Nanobody substitutions against a TfoX N-terminal domain-containing protein

The target is a TfoX N-terminal domain-containing protein from Pseudomonadota.

Target sequence: MVAKSRKMIEGDVALSHGEELFAQLASFYATPQTEYPVERAKLFGFDCLRINGKVFAKLHNGHLVMKLPANRIEALVDSAQVSAYEHRGRVLKEWGVIESSKDIISLAEEARGFAGN

Starting nanobody, numbered sequentially rather than by an antibody scheme: EVQLVESGGGVVQPGGSLRLSCAASGFTYKKYGDYWYRQAAGIERELIAAIFSDGNIVYVDSVKGRFTISRDNSENTMYLQMNSLRAEDTGLYYCARLTVRKRRGSPPLEYFVSWGQGTLVTVSS

Predicted complex (target, then binder):
């Protein structure tokens, strides 16, 4: 039985935990969908997922960050399921750092619905 | 480039069972997810089940409780056990694999999706 990887391609590096989580989301949305086309894009050099041009998930410094209603973020932070997201020294109330694959697709669907209206 | 080959499709009566297989070969990058899709005539391909590299599994509601996705330890073969089949499950079943590559000095991840050719499932009385 052959382990399915070729020799490392020049310049390849291992994925961070956040990059692995983003890959799960990207893979879920990358295959043809019948409802809402999610677009993978680059915004200021960051990988992100968009719905109708609005970002609902992104990679920032190796971390997966999602956009959710502020009260939802607050509840998830209070229960230690999500971490607060800081940008330029300010906590952004509608964004949270995702640390676990548990329920990640369901949470991403919440984010997509929130961003896409 | 990875090549995927589905097998196990056939004709079955409603309430019956089938087990689909997806054999992979020729792989180059880290695998991130394996998927089953189906396509009925005149309809776009729909995702039905996924199994990710960390073992996380997702099903769409229409198959939850009836279908089970699994894979062998080598991740060389993926399976879809289909029970309690219904006429609306008729269609061409595809497997797909996402692989991901990260290169030094390039922030975006590179994603590659490979598709099988499909195996036909017909549920008819």

All structures and binding outcomes here are computational estimates, and none has been measured.

1. What happens when binder Arg101 in CDR3 changes to Lys? The substitution is computed to be neutral, so the starting design remains the reference, the best design so far. Arg101 forms a salt bridge with target Asp12. Lysine keeps the positive charge, but this candidate's placement is too uncertain to say whether the bridge survives.

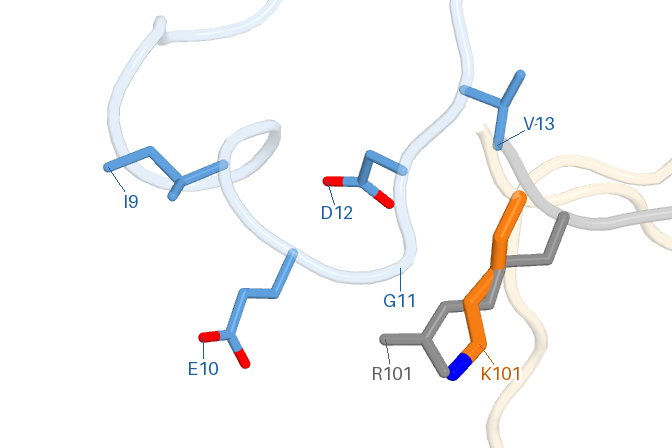
Arg101 to Lys near target Asp12, with the old side chain gray, the new one orange and target residues blue. Here and below, any dashes link polar atoms that lie close in one sampled model; a bond that most other predictions lack is treated as absent in the text.

2. How does binder Phe52 to His, in CDR2, fare? It is expected to hurt and is dropped. Phe52 rests against target Gln24. The smaller, more polar histidine ring may pack less well, though it cannot be placed reliably.

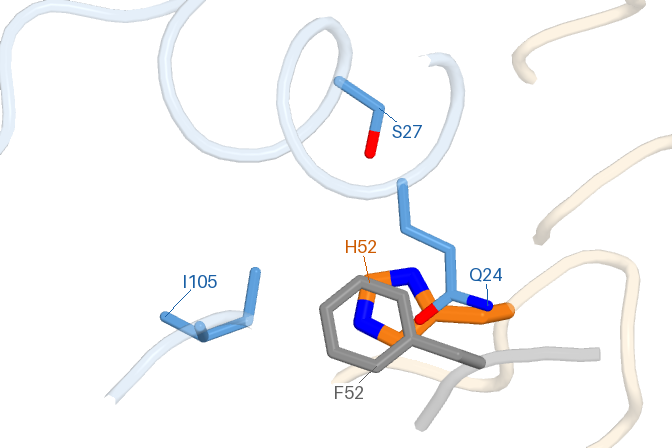
Phe52 to His, with target Gln24, Ser27 and Ile105.

3. What comes of pairing Arg101 to Lys with Leu109 to Ile in the binder's CDR3? Little change is expected, and the reference stays. Leu109 lies against target Glu19 and makes a backbone hydrogen bond to target Arg40. Both substitutions are conservative, which may explain the tie, but the new contacts are uncertain.

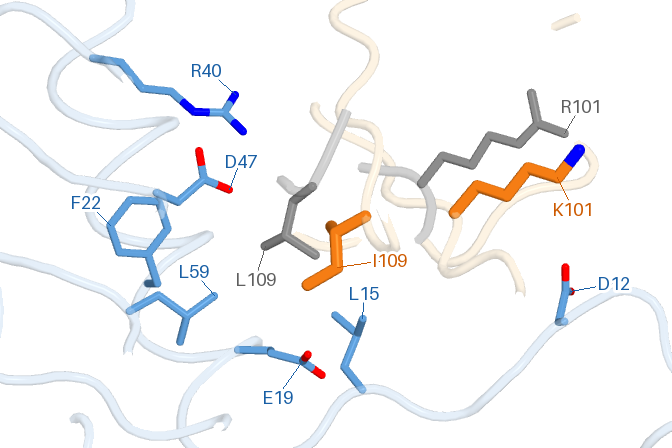
Arg101 to Lys and Leu109 to Ile, with target Asp12, Glu19 and Arg40.

4. What does Pro108 to Tyr do in the binder's CDR3? It is computed to be strongly favorable, and this candidate becomes the reference. Proline touches only target Lys42. Tyrosine also reaches target Gly45, Phe46 and Asp47, and hydrogen bonds to the Gly45 backbone. The binder shifts as well, rearranging contacts around target Phe28 and Thr31. The gain need not come from the new ring, since removing proline's backbone constraint may let the loop settle better.

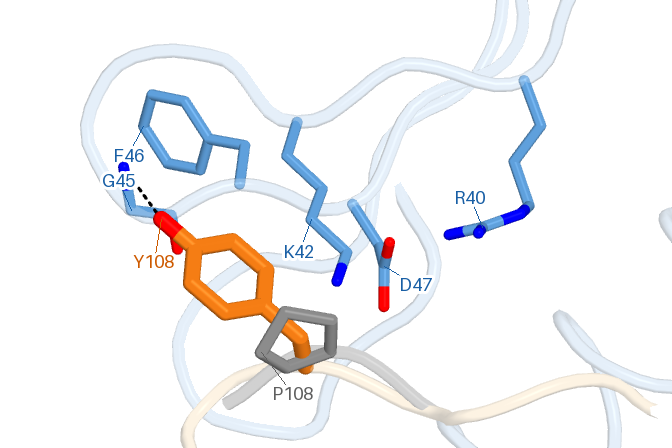
Pro108 to Tyr, with target Lys42, Gly45, Phe46 and Asp47.

5. How does the binder respond to Tyr35 to Ser in CDR1 with Phe52 to Val in CDR2? The pair is expected to hurt and is not kept. Tyr35 hydrogen bonds to the backbone of target Ser27 and touches target Thr31, whereas serine makes no lasting contact. Val52 keeps phenylalanine's contact with target Phe28 but loses target Ser27. Either shorter side chain could be responsible.

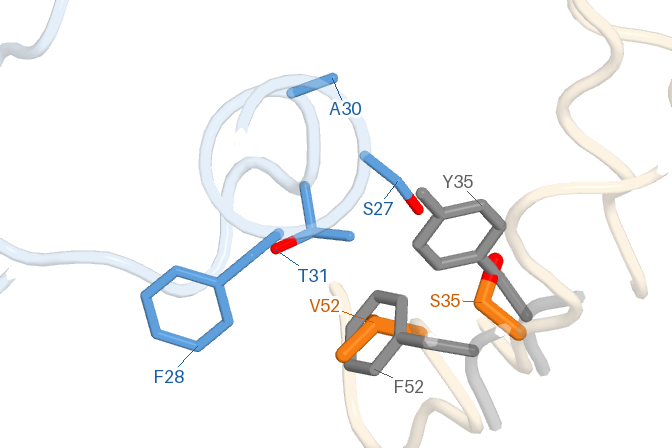
Tyr35 to Ser and Phe52 to Val, with target Ser27, Phe28 and Thr31.

6. What about binder Tyr32 to Val in CDR1 with Leu98 to Phe in CDR3? Together they are expected to help greatly, and both enter the reference. Val32 retains target Ala23 and Gln24 while giving up tyrosine's contacts with target Leu15, Glu20 and Ser27. Phe98 keeps leucine's contact with target Ser27 and adds target Thr31. Binder Tyr35 gains packing against target Ser27 and Phe28 as binder Phe52 loses it. Redistributing bulk may suit this target helix, but neither substitution can be credited alone.

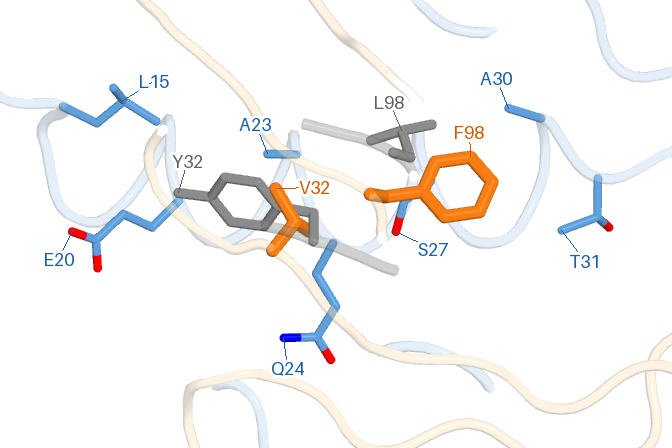
Tyr32 to Val and Leu98 to Phe, with target Ala23, Gln24, Ser27 and Thr31.

7. Where do binder Phe52 to Leu and, in CDR3, Arg103 to Leu lead? The candidate is computed to be unfavorable, so the reference holds. Position 103 only grazes target Gly11 through Val13 with either side chain. Leu52 keeps target Gln24 and adds target Ile105, but binder Asp54 and Asn56 lose their hydrogen bonds to that glutamine. A new one from binder Ser53 may not compensate.

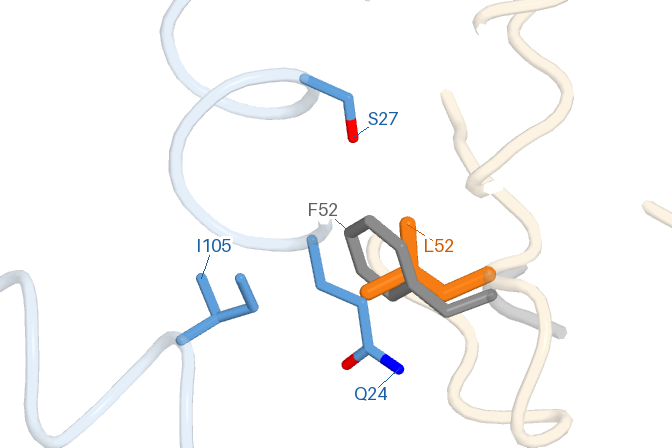
Phe52 to Leu, with target Gln24, Ser27 and Ile105.

8. How does binder Phe52 to Leu do alone? It is expected to hurt and is set aside. Leucine again touches target Gln24 and Ile105, and binder Asp54 and Asn56 again lose their hydrogen bonds. This substitution could therefore account for the previous result, and hydrophobicity alone seems insufficient here.

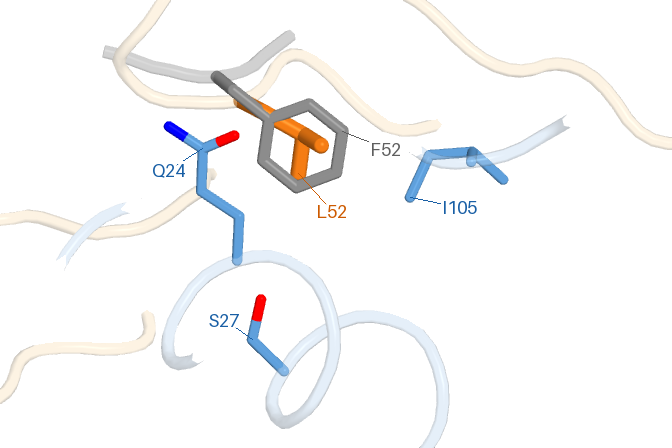
Phe52 to Leu beside target Gln24, Ser27 and Ile105.

9. What is the effect of binder Lys30 to Arg in CDR1? No real difference is expected, and the reference keeps lysine. Arginine loses the packing against target Glu20 but preserves the salt bridge, suggesting that either positive side chain serves.

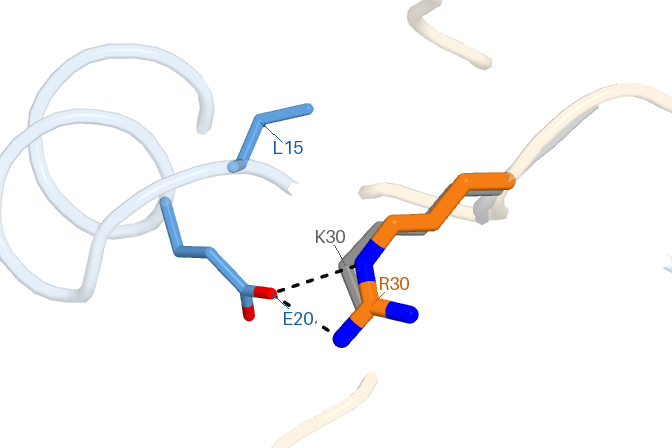
Lys30 to Arg, with target Leu15 and Glu20.

10. What follows from binder Tyr111 to Ile in CDR3? The substitution is computed to be favorable and joins the reference. Tyrosine spans target Ala23, Ala26 and Arg40, while isoleucine touches only Ala23. Binder Leu109 now also reaches that alanine, and binder Phe52 reaches target Ile105, although binder Tyr29 and Asn56 lose contacts. A smaller hydrophobic residue may let its neighbors fit more closely.

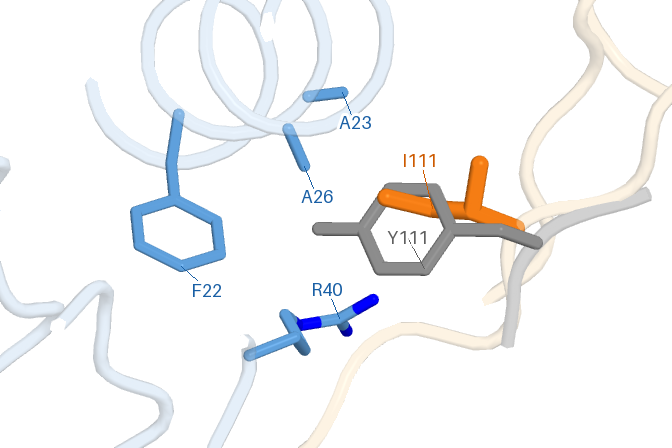
Tyr111 to Ile, with target Phe22, Ala23, Ala26 and Arg40.

11. How does binder Tyr108 to Glu compare? It is computed to be about even, and tyrosine stays. Glutamate only brushes target Lys42, giving up the packing along target Gly45 through Asp47 and the hydrogen bond. Losing these at so little cost suggests that the earlier gain owes more to removing proline than to adding tyrosine.

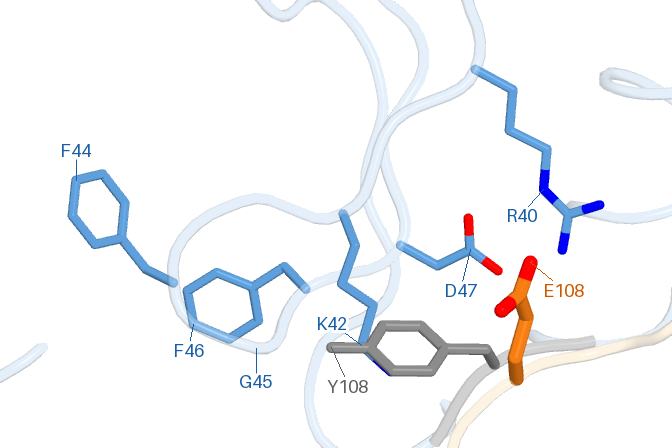
Tyr108 to Glu, with target Lys42, Gly45, Phe46 and Asp47.

12. What if binder Asp54 to Glu in CDR2 accompanies Tyr108 to Gly? The pair is expected to make little difference, and neither is carried forward. Glu54 preserves the hydrogen bond to target Gln24. Gly108 loses tyrosine's contacts and scarcely meets target Lys42, which again suggests that the ring is dispensable.

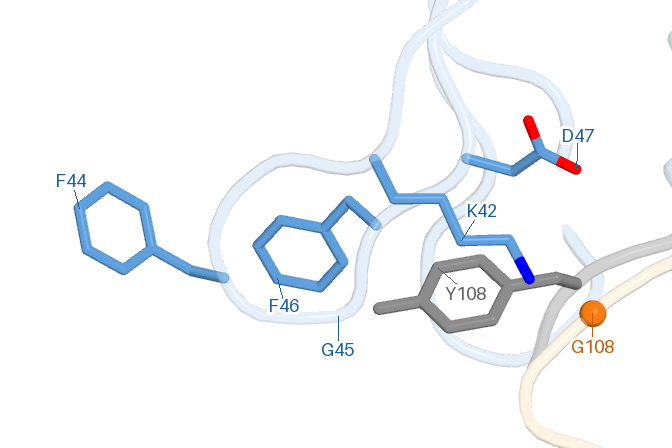
Tyr108 to Gly, with target Lys42, Gly45, Phe46 and Asp47.

13. What results from binder Phe52 to Lys with Arg104 to Asn in CDR3? This candidate is computed to be unfavorable and is dropped. Lys52 hydrogen bonds to target Gln24 but leaves target Ile105, and binder Asp54 loses its own bond to the glutamine. Asn104 keeps the backbone hydrogen bond with target Gly11 but no longer packs against it. Earlier candidates point toward position 52, though the two effects are not separated.

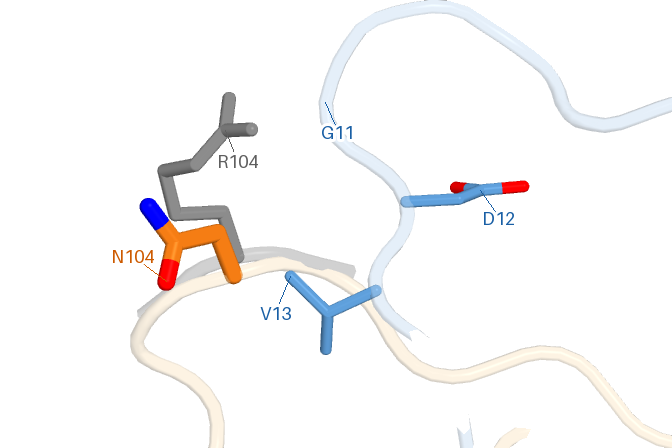
Arg104 to Asn, with target Gly11, Asp12 and Val13.

14. What does binder Phe52 to Glu bring? It is expected to hurt, so phenylalanine remains. Glutamate still lies against target Gln24 but loses target Ile105. A charged group is probably a poor replacement for a ring beside that hydrophobic side chain.

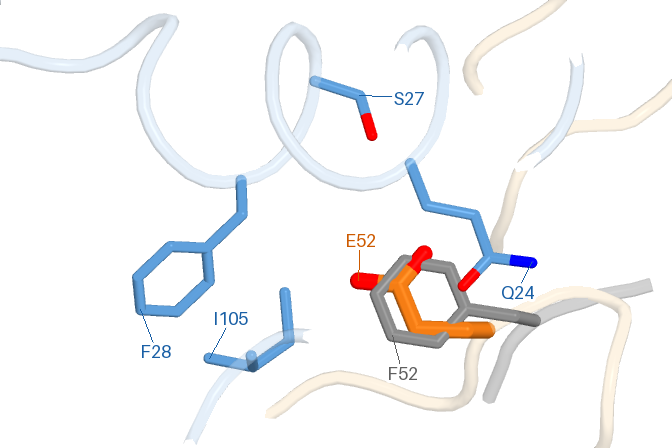
Phe52 to Glu, with target Gln24, Phe28 and Ile105.

15. How does binder Gly26 to Glu, in CDR1, turn out? It is computed to be neutral, leaving the reference unchanged. Glycine has no consistent contact, while glutamate touches target Ser5. Binder Tyr29 and Asn76 also pick up target Ile9 and Lys4, respectively, but these contacts near the target's N terminus appear to add little.

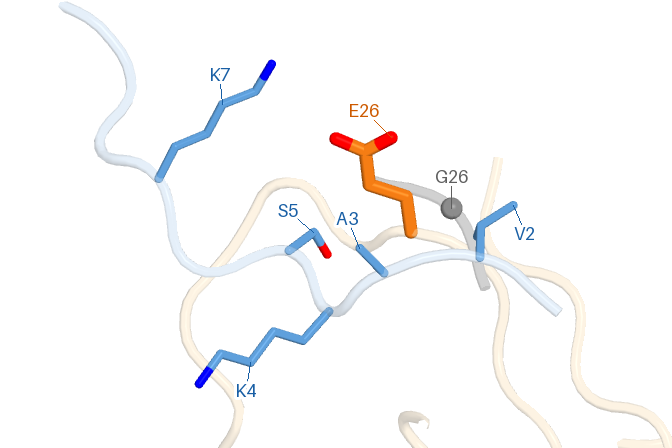
Gly26 to Glu, with target Lys4, Ser5 and Lys7.

The best design overall carries Tyr32 to Val, Leu98 to Phe, Pro108 to Tyr and Tyr111 to Ile. Its interface is confidently modelled, and it is predicted to bind far better than the start.

Final sequence: EVQLVESGGGVVQPGGSLRLSCAASGFTYKKVGDYWYRQAAGIERELIAAIFSDGNIVYVDSVKGRFTISRDNSENTMYLQMNSLRAEDTGLYYCARFTVRKRRGSPYLEIFVSWGQGTLVTVSS

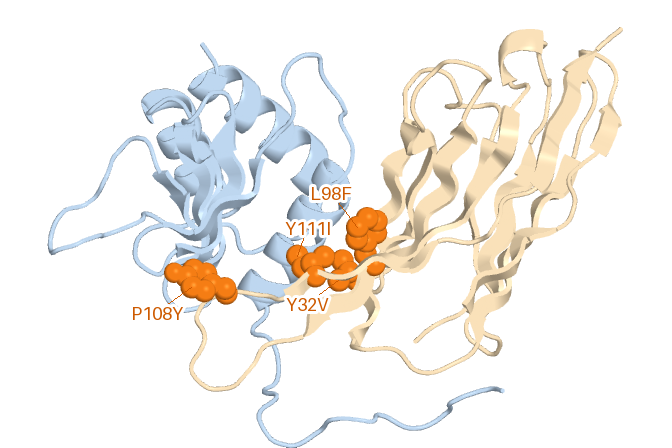
The final complex, with the target pale blue, the binder pale orange and side chains that differ from the start as orange spheres.

Along the target helix from Glu19 to Ala30, the predictions favor compact hydrophobic residues at binder positions 32 and 111, facing target Ala23, and aromatic ones at 35, 52 and 98. The evidence for 32, 35 and 98 comes only from paired substitutions. Binder position 30 pairs with target Glu20 as either Lys or Arg, and position 54 hydrogen bonds to target Gln24 as either Asp or Glu.

In the favored CDR3, binder Arg101 and Lys102 form salt bridges with target Asp12 and Glu19, and the backbones of binder residues 102 and 104 pair with target Val13 and Gly11. Binder Leu109 sits against hydrophobic target Leu15, Ala23 and Leu59. Binder position 108 accepts Tyr, Glu or Gly. The predictions argue against proline there, against tyrosine at 111, and most consistently against replacing binder Phe52, since every candidate without it fares worse.